Student: The target is an RNA-binding S4 domain-containing protein from a bacterium, possibly just one domain of it. Its sequence is MRLDVWLSKVCLVRSRSQAKAGCHSGKILLGDAPVKESHELRPGEELTLIFPQRELRLRVLDIPAGNVARRDAPSYYALLGERTLPREF
The binder we begin with is an 84-residue minibinder: SYNMRRVRELIAEAIRLAREFKRQGNRSFFLALQIYQLIDRAAEELGIEDEDDRAEFADRAFDYAMDPDKHPGFIEWAREKFAQ

Here is the predicted structure of the unmutated complex.
């Protein structure tokens, strides 16, 4: 499944366009490296998501076969870590 | 065609935003999102509904907006594939 589709289906972004924009602006990373929004995501891969005040690290647990109910979305990944992003380096 | 005029206008604006995005070091999520919103509108003008076609159009349109000289065939490709 494309990374941008997966992020949208598991409710980590609001739209595929947000996922694409995140990849090209360095807000969505595969591990700590740049990633294309078209990347074929696999279970076990790790993502870094950079929100305005938070950085999340997660591991992909599963790829949905179809639509995902919002209440089920957290079952598709494991949160590995979280840190607050202050106004410094 | 009429659709291609509006498509060219939307892509020209995406190119202008891409210049500013690059000037800021490719770090502005907001500018990147605006570029993709313009690309999505261009795809709508072309009537592209297939999910794979939308993805291919978006990927190629963004590459074109970021560096038109490296992708000189984008406009004609879009016209040939979707406008006829």
């Amino acid at each position: 499944m494309r990374l941008d589709v997966w992020l949208s289906k598991v409710c980590l972004v609001r739209s595929r366009s947000q996922a694409k924009a995140g990849c090209h602006s360095g807000k969505i990373l595969l591990g700590d490296a740049p990633v294309k929004e078209s990347h074929e995501l696999r279970p076990g891969e790790e993502l870094t998501l950079i929100f305005p005040q938070r950085e999340l690290r997660l591991r992909v647990l599963d790829i949905p076969a179809g639509n995902v109910a919002r209440r089920d979305a957290p079952s598709y990944y494991a949160l590995l870590g979280e840190r607050t992003l202050p106004r410094e380096f | 065609s009429y659709n291609m005029r509006r498509v060219r206008e939307l892509i020209a604006e995406a190119i202008r935003l891409a210049r500013e995005f690059k000037r800021q070091g490719n770090r502005s999520f907001f500018l990147a999102l605006q570029i993709y919103q313009l690309i999505d509108r261009a795809a709508e003008e072309l009537g592209i509904e297939d999910e794979d076609d939308r993805a291919e159009f978006a990927d190629r349109a963004f590459d074109y907006a970021m560096d038109p000289d490296k992708h000189p065939g984008f406009i004609e490709w879009a016209r040939e594939k979707f406008a006829q």
What does the site look like?

Tutor: Everything here, poses and outcomes alike, comes from a structure prediction model; no assay has measured any binding. In the starting pose, binder helices 1, 2 and 3 lie against a target surface with two characters. One part is small and mixed: target S17, Q18, A21, G22, H24 and S25. Binder F21, F29, A32, L33 and Y36 cover it, and F62 also touches H24. The other part is positively charged: target R2, R16 and K20, faced by binder E51 and D59. Binder D40 hydrogen-bonds to target S17, and the backbone of binder R27 to target K27.

Student: Take Y36N first. Y36 is in helix 2, against target K20, A21 and H24, with a hydrogen bond to H24. What happens with asparagine?

Tutor: The candidate scores below the template, so Y36 stays. N36 keeps the hydrogen bond to target H24 but loses the contact with K20, A21 and H24 that the ring provided. Asparagine is smaller and has no aromatic ring, which probably explains the loss.

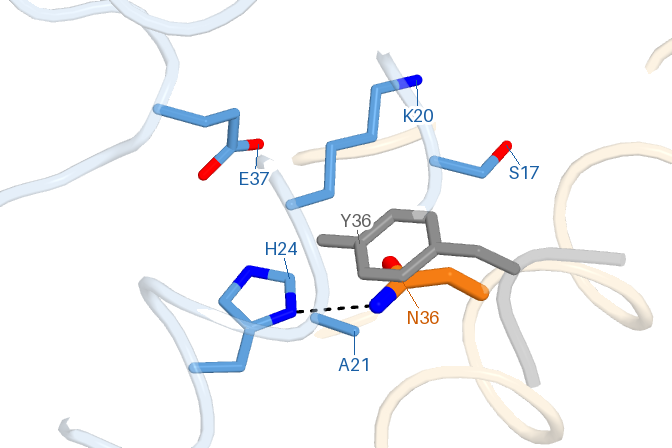
Y36N, with the old side chain in gray, the new one in orange and target S17, K20, A21, H24 and E37 in blue. Each close-up shows one of several predicted models, with close polar atoms joined by dashes; some don't hold up in repeat predictions, and the text doesn't count them.

Student: Next is D59Y in helix 3. D59 forms salt bridges with target R2 and K20, though target E37, also negative, is close by. Does tyrosine suit the spot?

Tutor: It is strongly disfavored by the calculation, and D59 is kept. The model finds no pose it trusts, so there are no new contacts to read. A likely reason is that tyrosine lacks the negative charge that answers R2 and K20.

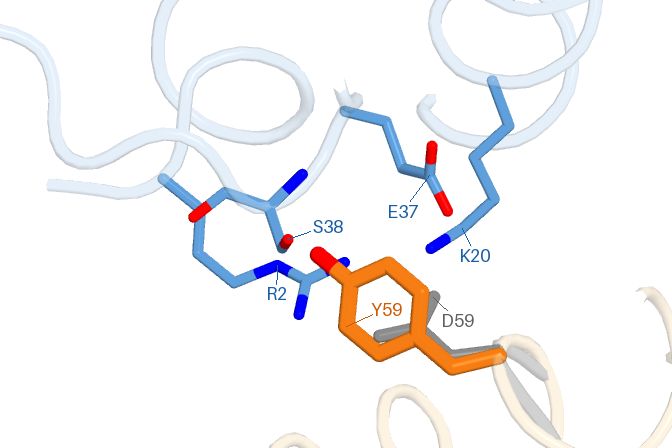
D59Y laid onto the earlier design's pose, with target R2, K20, E37 and S38.

Student: F29M, in helix 2? F29 covers target Q18, A21 and G22.

Tutor: That one scores level with the template, which is unchanged. M29 holds the same three residues and adds target K27, while neighboring L33 loses its contact with target S17. Methionine is also large and nonpolar, so it can plausibly stand in for phenylalanine.

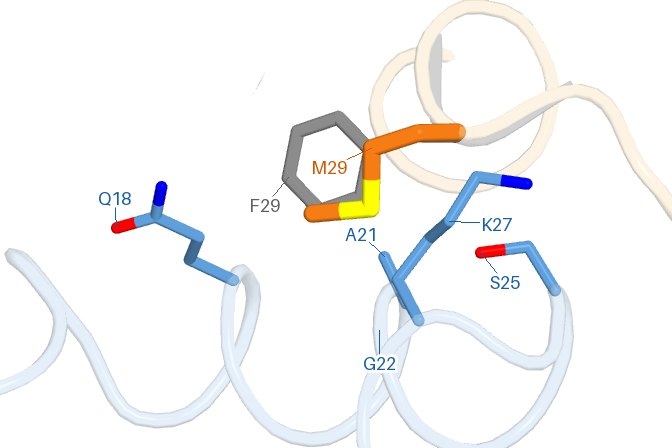
F29M beside target Q18, A21, G22, S25 and K27.

Student: And D40N, also in helix 2, where D40 hydrogen-bonds to target S17?

Tutor: No real difference in the calculation, and D40 remains. N40 makes the same hydrogen bond to S17. Asparagine is polar but uncharged, so the charge at this position seems to matter little.

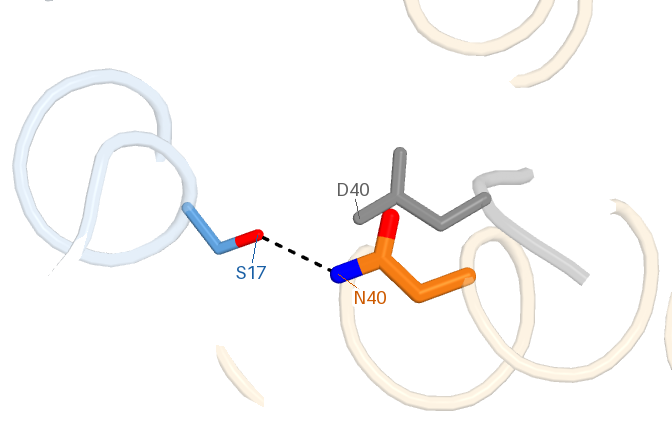
D40N beside target S17.

Student: S28A is in the loop before helix 2. S28 only grazes target S25. Is so small a substitution felt?

Tutor: Yes: the candidate falls far below the template, and S28 stays. The model no longer commits to a binding pose. So light a contact does not explain so large a drop; alanine does lack serine's polar hydroxyl, but the contacts cannot show whether that is the cause.

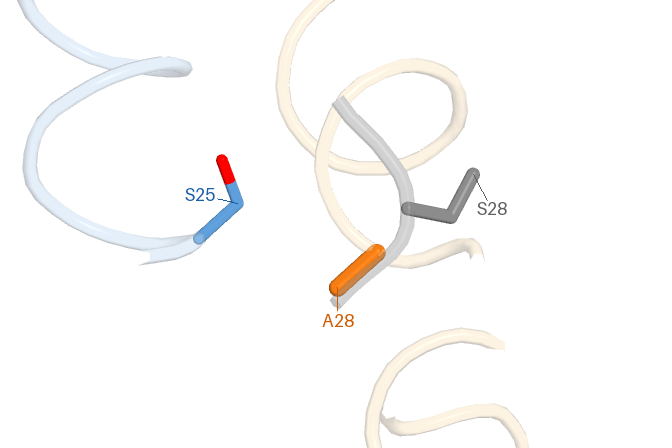
S28A near target S25.

Student: What about A32R? A32 is in helix 2, against target A21.

Tutor: The calculation disfavors it heavily, so A32 is retained. Again no reliable pose emerges. Arginine is long and charged where alanine is tiny, and it probably does not fit so close to A21.

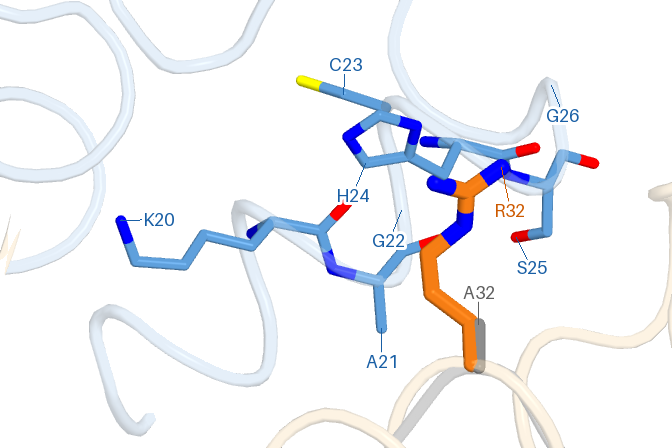
A32R laid onto the earlier design's pose, with target K20, A21, G22, C23, H24, S25 and G26.

Student: Back to position 36, this time with Y36F. The ring stays but the hydroxyl goes, and the hydroxyl is what could hydrogen-bond to target H24.

Tutor: This substitution is favored by the calculation, and F36 is carried into the template. The hydrogen bond to H24 is gone, but F36 still covers K20, A21 and H24 and now reaches target S17 too. The aromatic surface seems to be worth more here than the hydrogen bond.

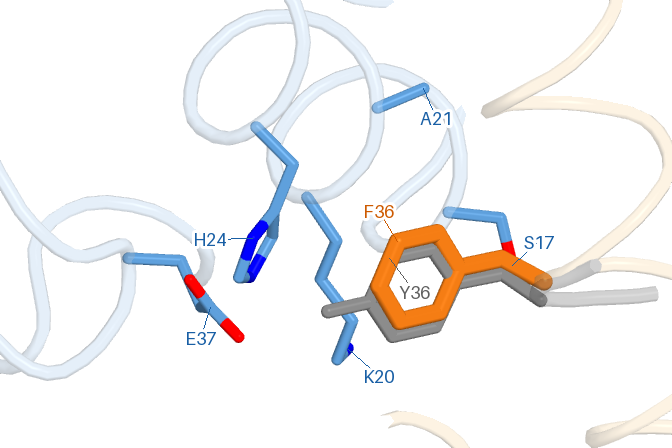
Y36F beside target S17, K20, A21, H24 and E37.

Student: With F36 in place, try F29Y. F29 now touches target Q18, A21, G22 and K27.

Tutor: It scores about even with the template, and F29 is kept. Y29 touches the same four residues. Tyrosine keeps the aromatic ring, and the added hydroxyl appears to be tolerated.

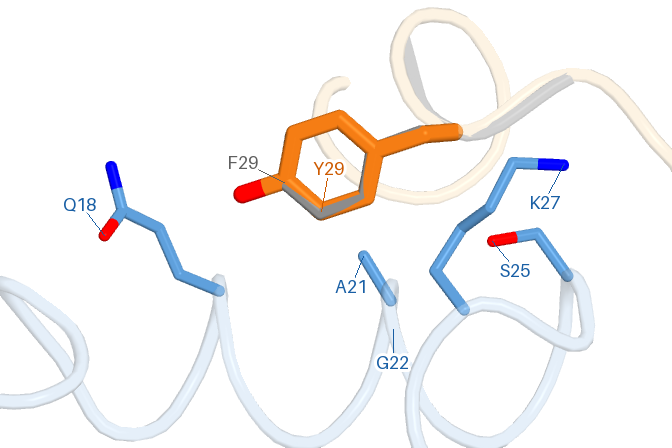
F29Y beside target Q18, A21, G22, S25 and K27.

Student: Then F29I, at the same position?

Tutor: Isoleucine scores below the template, so F29 stays again. I29 still meets target A21, G22 and K27 but loses Q18, and F36 loses its contact with S17. Isoleucine is smaller than phenylalanine and probably covers less of the surface.

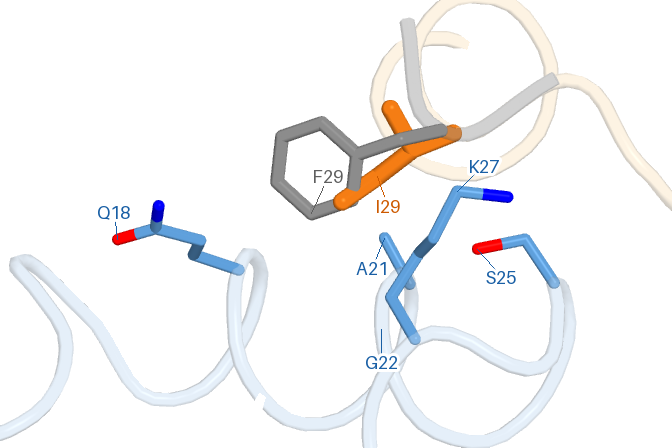
F29I beside target Q18, A21, G22, S25 and K27.

Student: F21A, in helix 1? In the current template F21 rests on target S25.

Tutor: This candidate lands far below the template, and F21 remains. The model offers no dependable pose. Alanine removes nearly all of a large aromatic side chain, which likely leaves this edge of the interface uncovered.

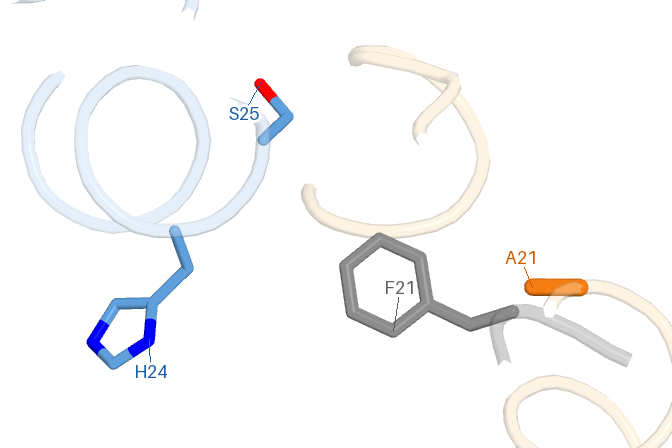
F21A beside target H24 and S25.

Student: A55S, in helix 3? A55 makes only slight contact with target R2.

Tutor: The calculation favors it, and S55 joins the template. S55 hydrogen-bonds to target R16 and K20, and nearby D59 regains a salt bridge with K20, although F36 loses S17. A small polar group among basic residues is a plausible gain.

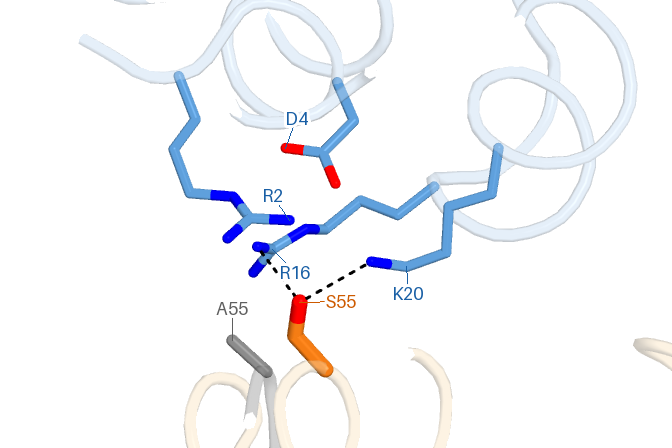
A55S beside target R2, D4, R16 and K20.

Student: With S55 present, does D59T work? Threonine is small and polar, but uncharged.

Tutor: It is disfavored, and D59 stays. The salt bridges to target R2 and K20 vanish, leaving T59 with a faint contact to E37. S55 also loses its hydrogen bond to K20. Binder E51 gains a salt bridge with R16, but that does not make up the difference. Losing the negative charge is the likely cause.

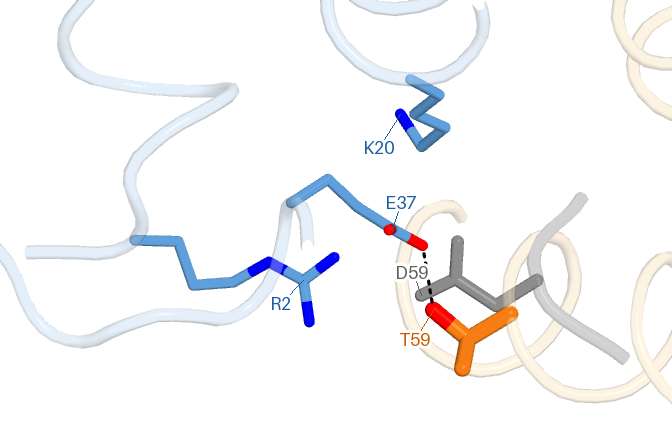
D59T beside target R2, K20 and E37.

Student: S28D returns to the loop, where S28 lies near target S25. What does aspartate do?

Tutor: Very little: the score matches the template's, and S28 is kept. D28 has the same slight contact with S25. Serine and aspartate are both polar and alanine is not, so polarity may be what this position needs, though the contacts do not prove it.

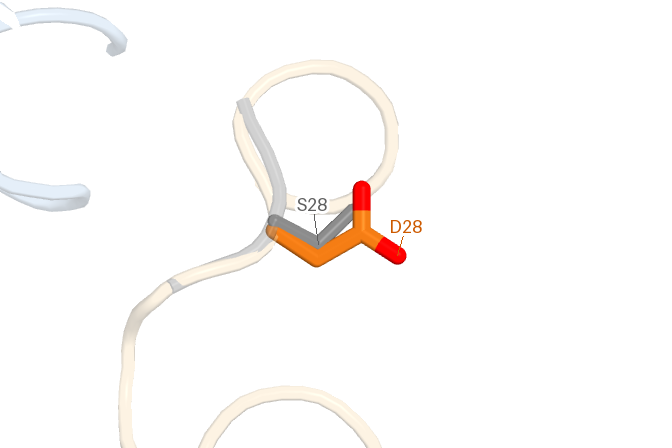
S28D, with no target residue close enough to be drawn.

Student: F36S, then. F36 sits against target K20, A21 and H24, and serine would give up the ring.

Tutor: The candidate scores above the template, and S36 is carried forward. The whole pose shifts. S36 now touches target S17 and hydrogen-bonds to it through its backbone. F21 gains H24, while F29 trades Q18 and A21 for S25 and F51. The backbone bond from R27 to K27 is lost. Perhaps the small serine permits this new arrangement, but the contacts do not settle why it scores higher, or why asparagine fell short in the earlier pose.

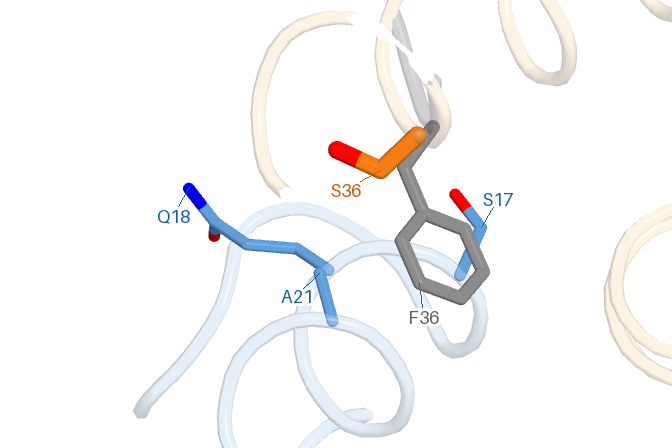
F36S, with the old binder laid onto the new pose, and target S17, Q18 and A21.

Student: In the shifted pose, D59 bridges target R2, R16 and K20, with D4 a like-charged neighbor. Could D59H work?

Tutor: It drops far below the template, so D59 holds its place. No trustworthy pose results. Histidine cannot supply aspartate's negative charge to these three basic residues, which fits the results for tyrosine and threonine.

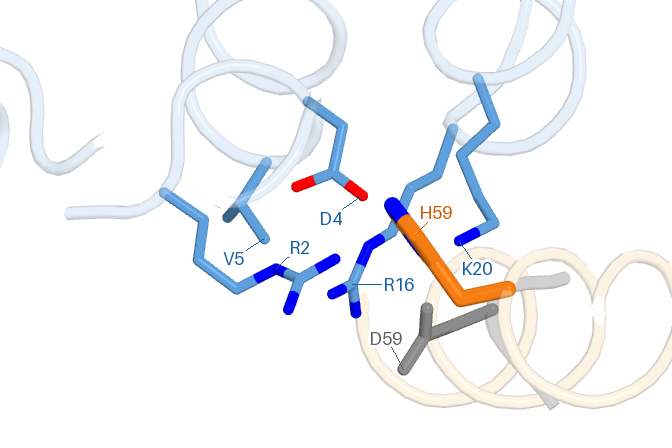
D59H laid onto the earlier design's pose, with target R2, D4, V5, R16 and K20.

Student: E56R reverses a charge in helix 3, where E56 just brushes target R16.

Tutor: It comes out on a par with the template, which keeps E56. R56 also just brushes R16, and binder D52 loses its salt bridge with target K9. Position 56 is probably too marginal for its charge to count for much.

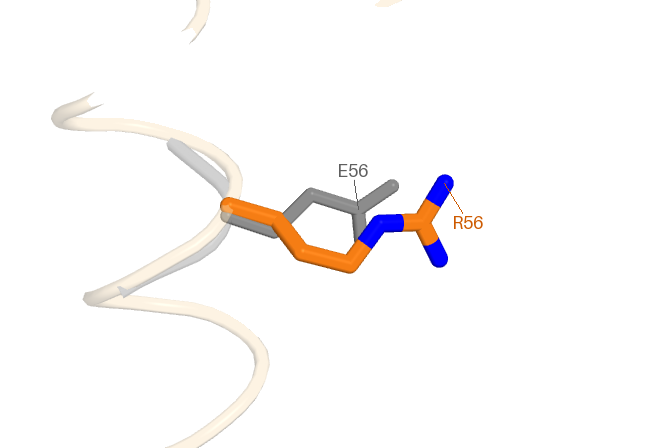
E56R, with no target residue close enough to be drawn.

Student: E51Q, also in helix 3? E51 now rests against target N67.

Tutor: The calculation is indifferent, and E51 stays. Q51 keeps the contact with N67. Glutamine is close in size to glutamate but uncharged, so the charge seems dispensable in this pose.

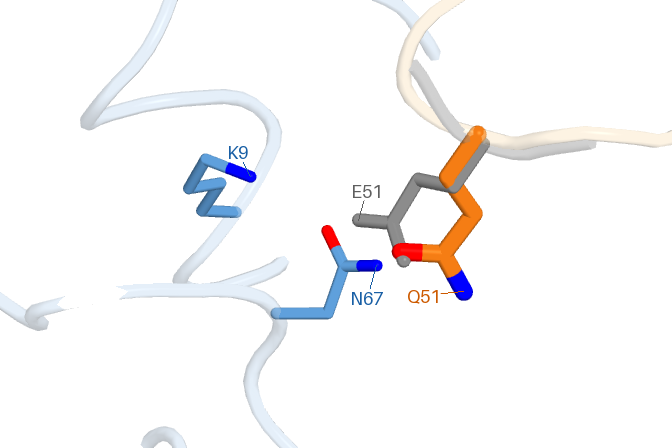
E51Q beside target K9 and N67.

Student: Last, S55W. S55 hydrogen-bonds to target R16 through both side chain and backbone. Would a large ring do more?

Tutor: No, it is strongly disfavored, and S55 remains. W55 does touch target D4, V5, S8, R16 and K20, but the pose shifts: F29 gives up S25 and F51 for Q18 and A21, and L33 loses Q18. Tryptophan is probably too bulky for a place that suits serine.

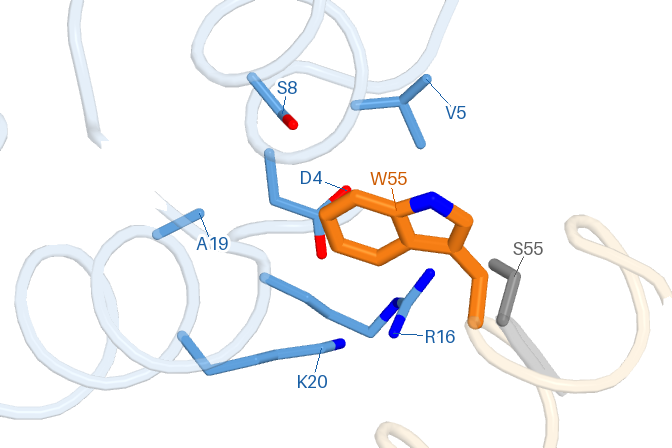
S55W, with the old binder laid onto the new pose, and target D4, V5, S8, R16, A19 and K20.

Student: So which design finishes best?

Tutor: The one carrying Y36S and A55S relative to the start, which scores far above it: SYNMRRVRELIAEAIRLAREFKRQGNRSFFLALQISQLIDRAAEELGIEDEDDRSEFADRAFDYAMDPDKHPGFIEWAREKFAQ

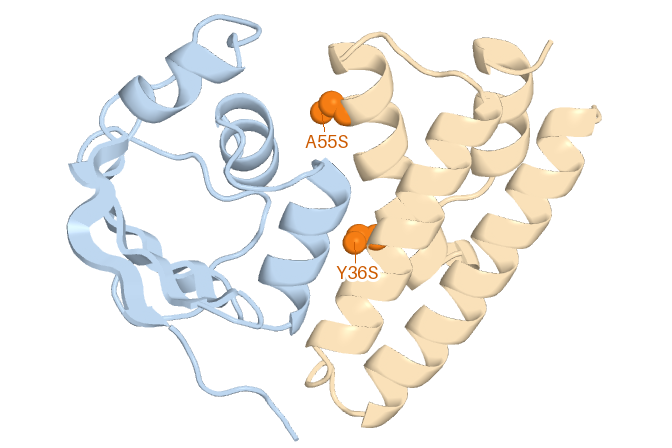
The whole final complex, with the target in pale blue, the binder in pale orange and the side chains that differ from the start as orange spheres.

Student: What does this target want from a binder?

Tutor: The predictions favor a negative charge at position 59, facing target R2, R16 and K20; tyrosine, threonine and histidine all score lower there. They favor a small polar serine at 55, above both alanine and tryptophan.

Around target H24 and S25, keep a large aromatic at 21. At 29, phenylalanine, tyrosine and methionine score alike while isoleucine falls behind, though all were compared before the pose shifted. Keep 32 small, against A21.

Position 36 depends on its surroundings: phenylalanine beats tyrosine in the first pose, then serine beats phenylalanine once S55 is present and the pose moves. At 40, a polar side chain that can hydrogen-bond to S17 is enough, charged or not. At 28, serine and aspartate pass and alanine does not, for reasons that remain unclear. Charge changes at 51 and 56 make little difference.

Avoid losing the charge at 59, cutting back the aromatic at 21, or forcing bulk into 32 or 55.